Mutating a minibinder against a Leptospira YCII-related protein

The target was a YCII-related domain-containing protein from Leptospira, possibly a single domain of it. Its site consisted of a helical stretch and the loops around it, faced by the strands of an 88-residue minibinder.

Target sequence: MMKKYLFLSVGFEKPTQEIMQAWGKWFSSIKDRLADSGGHFAIGREVTRKGTIQLPLDLNSITGYIIVNAENMDQAEEIARNCPIITSLKIFEIMSAKG

Starting binder sequence: SIIYYKKRVLLMYFDKDGNMRTKMFEVDKDATLEEILEIAKKIRGVEDARVVDIKEEEGFYLVEFEDKDGNILPPMVLIYDVKVEEDN

All structures and effects described here were computed, not measured, with each effect resting on how a predicted interface was rated.

At the start, binder Leu10, Met12, Phe14 and Met20 lay against a largely nonpolar target surface that included Pro15, Met20, Trp23 and Phe27. Binder Val77 and Ile79 followed the helix toward target Lys31. Each mutant was made from the running best and compared with it.

The first mutation was Tyr13→Trp in binder strand 1, where the tyrosine only grazed target Met20. As modeled, it appeared to leave binding unaffected. Tryptophan grazed the same residue, and contacts gained elsewhere with target Met20 and Ser37 came alongside losses at Pro15 and Gln17. The starting design remained the running best.

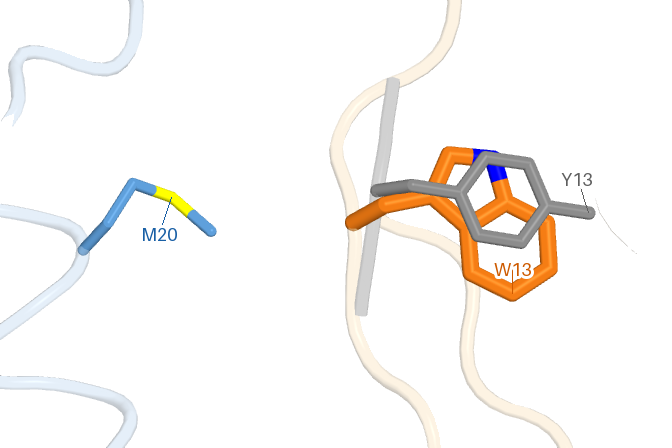
Tyr13→Trp beside target Met20, with the old side chain in gray, the new one in orange and the target in blue. Dashes in these pictures mark polar contacts in a single prediction; only those that persist from model to model count as bonds in the text.

Tyr80→Gly removed a ring from strand 5, at a residue whose backbone hydrogen-bonded to target Lys31. On inspection, predicted binding hardly moved, and the mutation was not kept. The hydrogen bond disappeared, as did binder Lys83's contact with target Asp32, suggesting that this edge contributed little in the starting design.

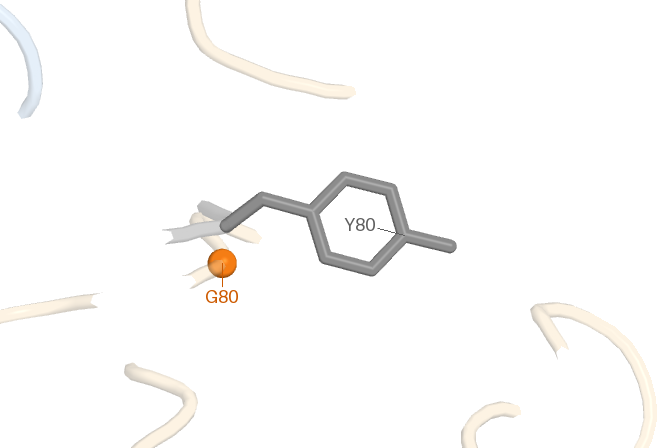
Tyr80→Gly, with no target residue near enough to draw.

Leu10→Phe enlarged a strand 1 residue that rested on target Phe27. Scoring suggested essentially unchanged binding, so leucine stayed. The ring reached target Leu34 as well as Phe27, while binder Tyr80 and Lys83 lost their contacts. Either hydrophobic side chain seemed to suit the position.

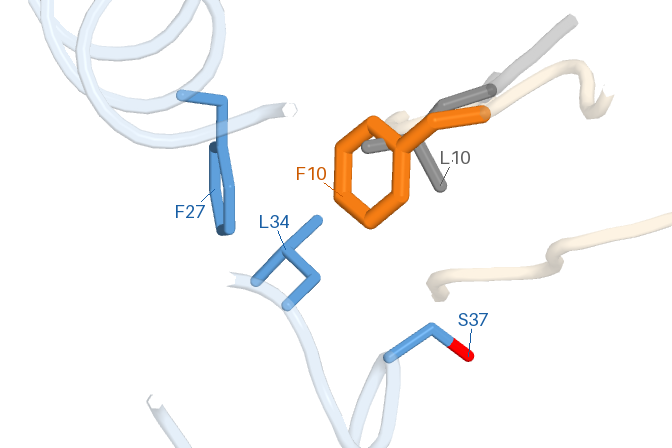
Leu10→Phe with target Phe27, Leu34 and Ser37.

Asn19→His changed a strand 2 residue that had no steady contact with the target. In the model, it appeared to enhance binding greatly, and this mutant became the running best. Histidine packed against target Phe12, His40 and Leu57, its flat ring probably covering surface that the smaller amide had left unused. Nearby, binder Phe14 gained contact with target Trp23, and binder Met20 with Phe27.

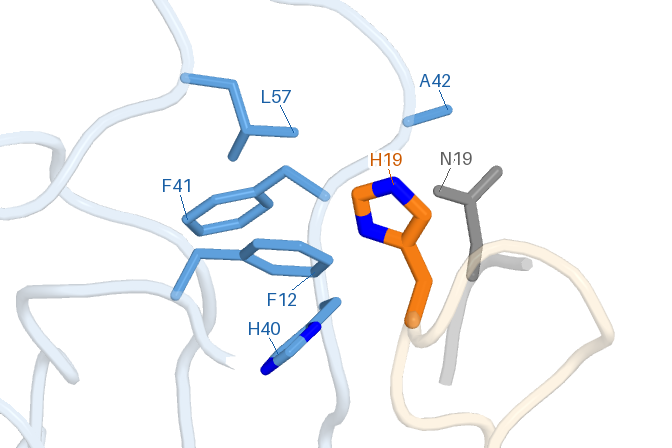
Asn19→His among target Phe12, His40, Phe41, Ala42 and Leu57.

Tyr80→Arg placed a positive charge at the residue whose backbone bonded to target Lys31. A look at the prediction showed impaired binding, and it was dropped. That bond survived, but binder Phe60 and Leu62 left target Gln21, and binder Lys83 lost a backbone hydrogen bond to Asp32. Since glycine had been tolerated, albeit in the starting design, added charge near a lysine seemed a likelier cause than loss of the ring.

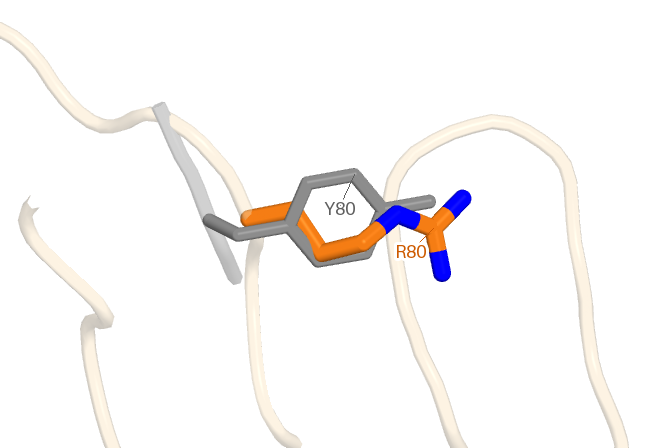
Tyr80→Arg, with no target residue within drawing range.

Glu64→Gln neutralized a strand 4 residue that brushed target Gln17. Scoring pointed to about the same binding, and glutamate was retained. Glutamine made no steady contact, so the charge probably mattered little here.

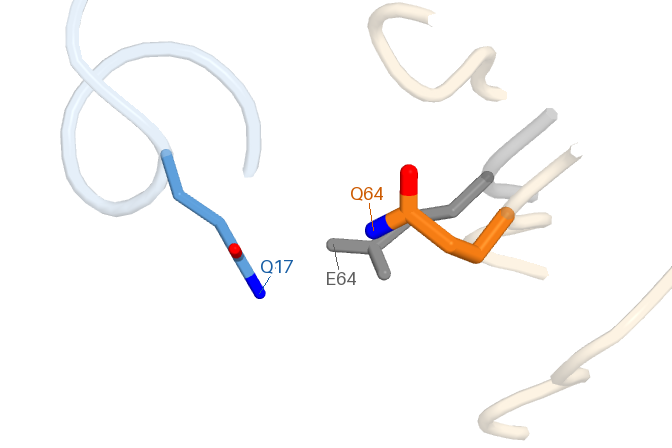
Glu64→Gln near target Gln17.

Next came Met20→Phe in binder strand 2. The methionine packed on target Trp23, Phe27 and His40, and its backbone hydrogen-bonded with His40. The modeled change appeared to impair binding severely and was discarded. Phenylalanine touched target Met20 and His40 but lost Trp23, Phe27 and the backbone bonds, and binder His19 left target Phe12. A rigid ring probably could not follow methionine's path between the aromatic residues while keeping the strand in place.

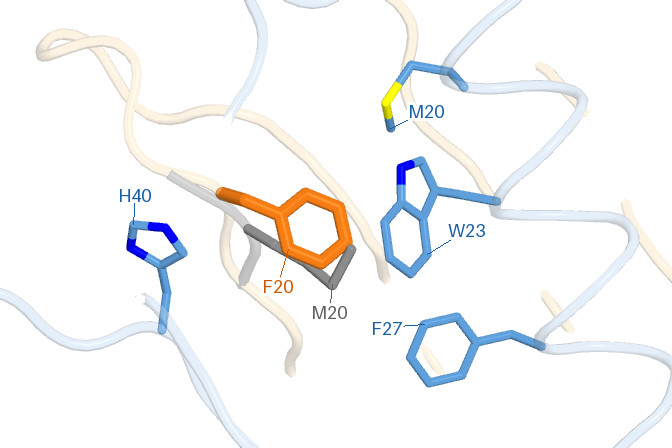
Binder Met20→Phe with target Met20, Trp23, Phe27 and His40.

Asn88→Asp altered the binder's last residue, which had no steady target contact. When examined, it did not shift predicted binding and was set aside. Aspartate also stayed clear of the target, and binder Phe60 lost contact with target Gln21 at no evident cost.

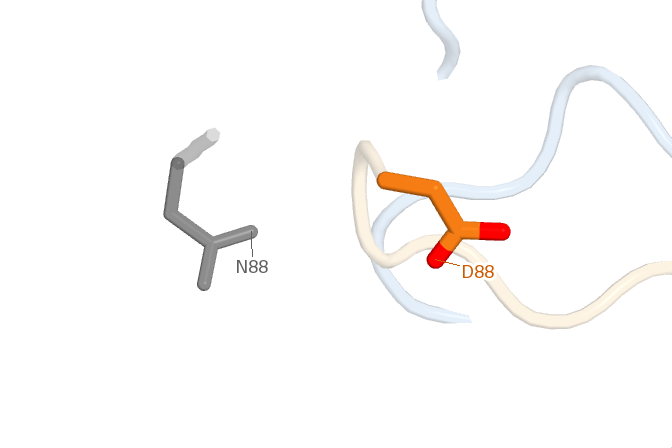
Asn88→Asp, with the old binder laid onto the new pose and no target residue close enough to draw.

Asp17→Tyr replaced a binder loop residue in marginal contact with target Phe12 and Lys14. Scoring suggested poorer binding, so aspartate stayed. Tyrosine only skimmed Phe12. The acid may have offered a loose attraction to Lys14 or favored the loop's shape, but such faint contacts did not settle the cause.

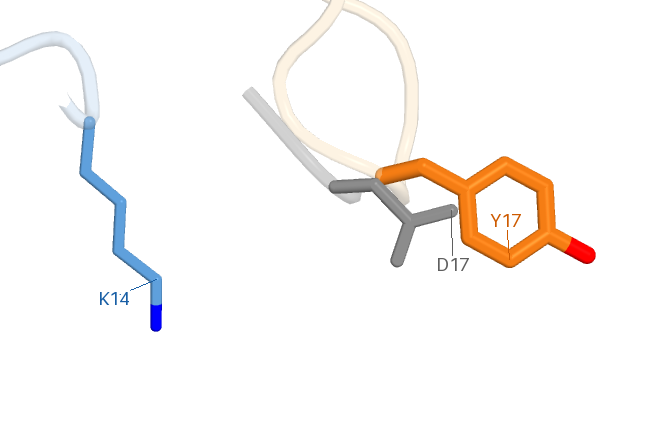
Asp17→Tyr near target Lys14.

Met20→Ile put a branched side chain where the binder's methionine met target Trp23, Phe27 and His40. Modeled binding fell sharply, and the running best stood. Isoleucine kept only Trp23, the backbone bonds to His40 vanished, and binder Thr22 lost a hydrogen bond to target Ser37. Hydrophobicity alone was apparently insufficient without methionine's length and flexibility.

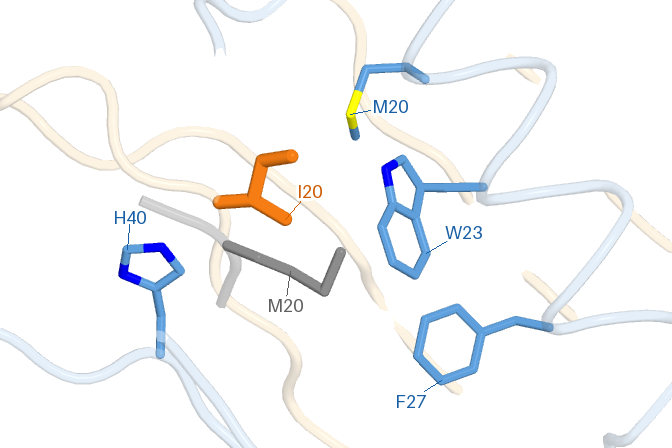
Binder Met20→Ile with target Met20, Trp23, Phe27 and His40.

Ile79→Trp enlarged a strand 5 residue lying against target Phe27, Ser28 and Lys31. A look at this mutant showed far weaker predicted binding, and it was rejected. The complex could not be placed with confidence, so no new contacts could be assigned. The indole may have been too bulky to lie against the helix.

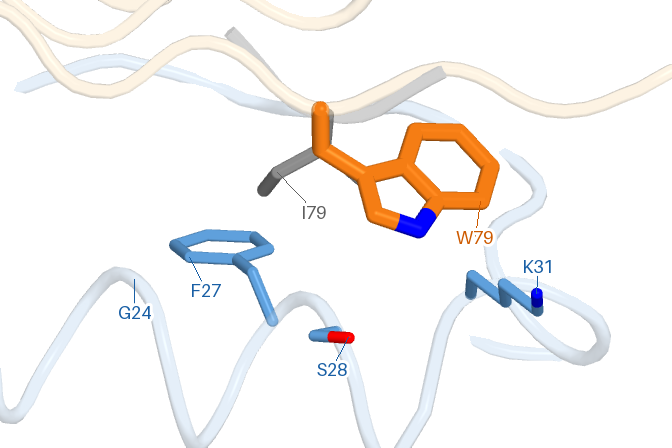
Ile79→Trp with target Gly24, Phe27, Ser28 and Lys31.

Tyr13→Trp was then repeated with His19 present, the tyrosine still just grazing target Met20. Scoring suggested better binding, and the mutant became the running best. Tryptophan made no closer contact itself. Binder Met24 gained target Asp36, while contacts with target Ser37, Gln21 and Gln17 were lost. These shifts did not explain the gain, but the earlier neutral result suggested that it depended on the surrounding sequence.

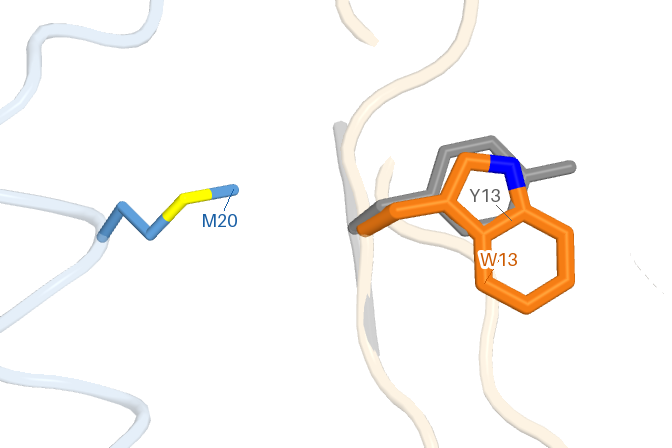
Tyr13→Trp in the His19 binder, beside target Met20.

Met20→Ser shortened the binder side chain that spanned target Trp23, Phe27 and His40. In the model, it appeared to weaken binding greatly, and it was not kept. Serine hydrogen-bonded to His40, but the packing and backbone bonds were gone, and binder Thr22 loosened from target Ser37 and Gly38. A small polar group probably left the aromatic surface uncovered.

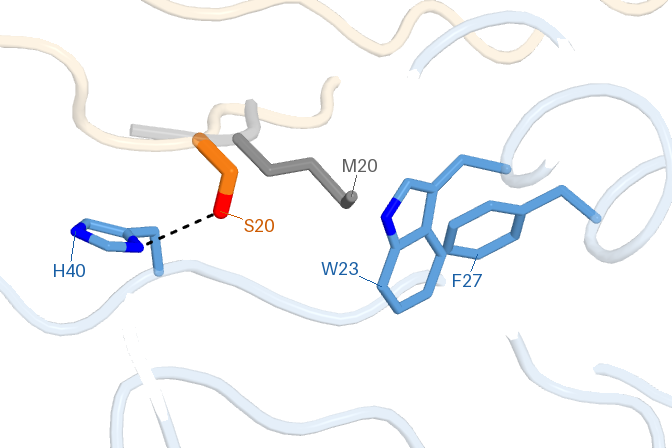
Binder Met20→Ser with target Trp23, Phe27 and His40.

Met20→Phe was revisited in the Trp13 binder, where methionine still held the same aromatic residues and the His40 backbone. Examined here, it again left predicted binding far poorer and was dropped. The ring once more touched target Met20 and His40 without the backbone bonds, so the apparent misfit persisted in both backgrounds.

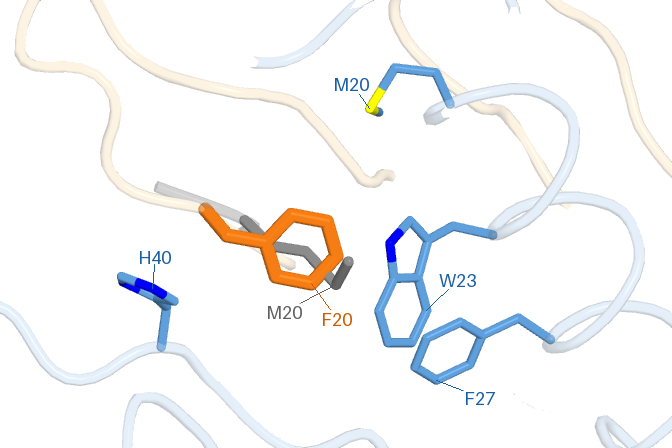
Met20→Phe in the Trp13 binder, with target Met20, Trp23, Phe27 and His40.

Ile79→Asp introduced an acid where isoleucine packed on target Phe27, Ser28 and Lys31. Scoring indicated much poorer binding, so isoleucine stayed. Aspartate formed a hydrogen bond to Ser28 and a salt bridge with Lys31 but gave up Phe27. Those polar bonds probably could not repay the lost hydrophobic contact and the cost of stripping water from a charge. Together with the tryptophan result, this pointed to a need for a medium-sized nonpolar residue.

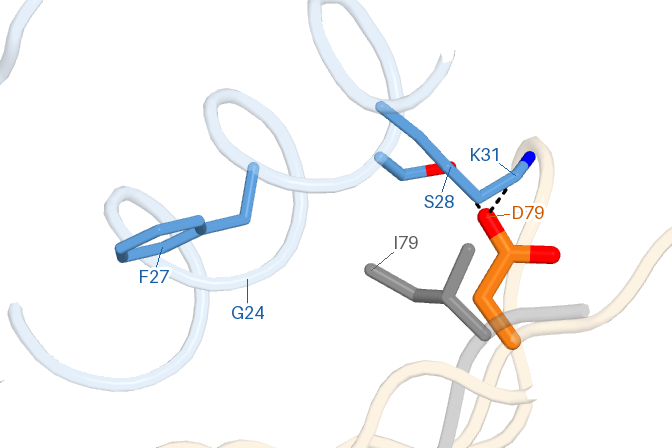
Ile79→Asp with target Gly24, Phe27, Ser28 and Lys31.

Glu57→Leu changed a binder loop residue that only brushed target Gln21 in the running best. Modeled binding appeared unaffected, and the mutation was not carried forward. Leucine packed on Gln21, as did binder Phe60, but extra contact with this polar residue seemed to be worth little.

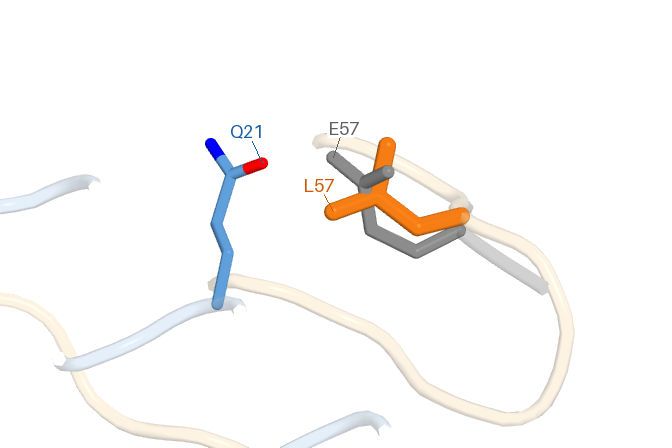
Binder Glu57→Leu beside target Gln21.

Thr22→Asp replaced a strand 2 residue that packed on target Ser37 and Gly38 and hydrogen-bonded to Ser37 and the Gly38 backbone. Inspection showed a large fall in predicted binding, and threonine was retained. Aspartate merely skimmed the loop from Ser37 to His40. Binder His19 lost target His40, and binder Met20 lost Phe27 and its backbone pairing with His40. Threonine's hydroxyl can donate a hydrogen bond, which a charged carboxylate cannot, and this probably helped hold the strand against the loop.

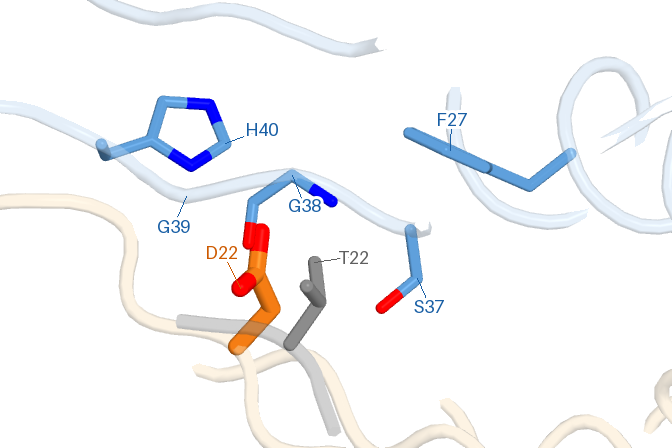
Thr22→Asp with target Phe27, Ser37, Gly38, Gly39 and His40.

Pro75→Leu changed a strand 5 residue that lightly touched target Met20. Scoring suggested better binding, and the mutant became the running best. Leucine itself still only grazed Met20, but binder Met76 now packed on target Gly24 and Phe27, and binder Phe14 reached target Ile19. Some contacts were lost, including binder Met20's with Phe27. Removing proline's backbone constraint may have let strand 5 settle differently on the helix.

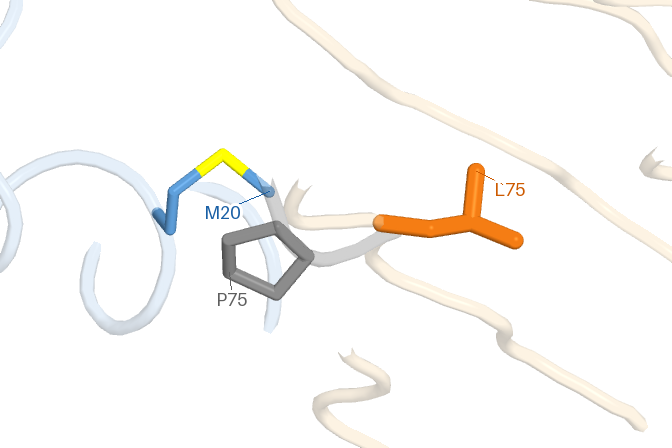
Pro75→Leu beside target Met20.

That mutant was the best overall, carrying Tyr13→Trp, Asn19→His and Pro75→Leu. Its interface was confidently predicted, and its computed binding was far better than the start's.

Final binder sequence: SIIYYKKRVLLMWFDKDGHMRTKMFEVDKDATLEEILEIAKKIRGVEDARVVDIKEEEGFYLVEFEDKDGNILPLMVLIYDVKVEEDN

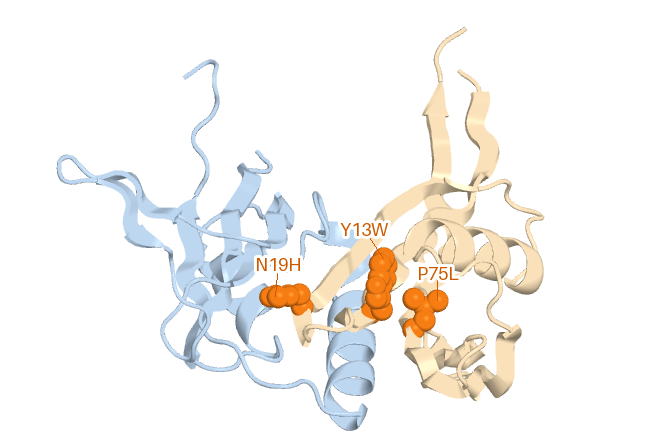
The final complex, with the target in pale blue, the binder in pale orange and the side chains that differ from the start as orange spheres.

The predictions favored a binder anchored through strand 2: a histidine ring at position 19 against target Phe12, His40 and Leu57, a flexible methionine at 20 against Trp23 with its backbone paired to His40, and a threonine at 22 bonding to Ser37 and Gly38. Hydrophobic residues at binder positions 10, 12 and 14 covered the neighboring target surface from Pro15 to Phe27.

Along the helix, the models favored medium-sized nonpolar side chains near target Phe27, Ser28 and Lys31. Binder Ile79 filled that role until Pro75→Leu, after which Leu78 did, with Met76 alongside. Trp13 and Leu75 were favored too, probably for indirect reasons. The predictions disfavored phenylalanine, isoleucine or serine at binder position 20, aspartate at 22, and tryptophan or aspartate at 79, and less strongly tyrosine at 17 and arginine at 80. The changes tried at binder positions 57, 64 and 88 made little computed difference.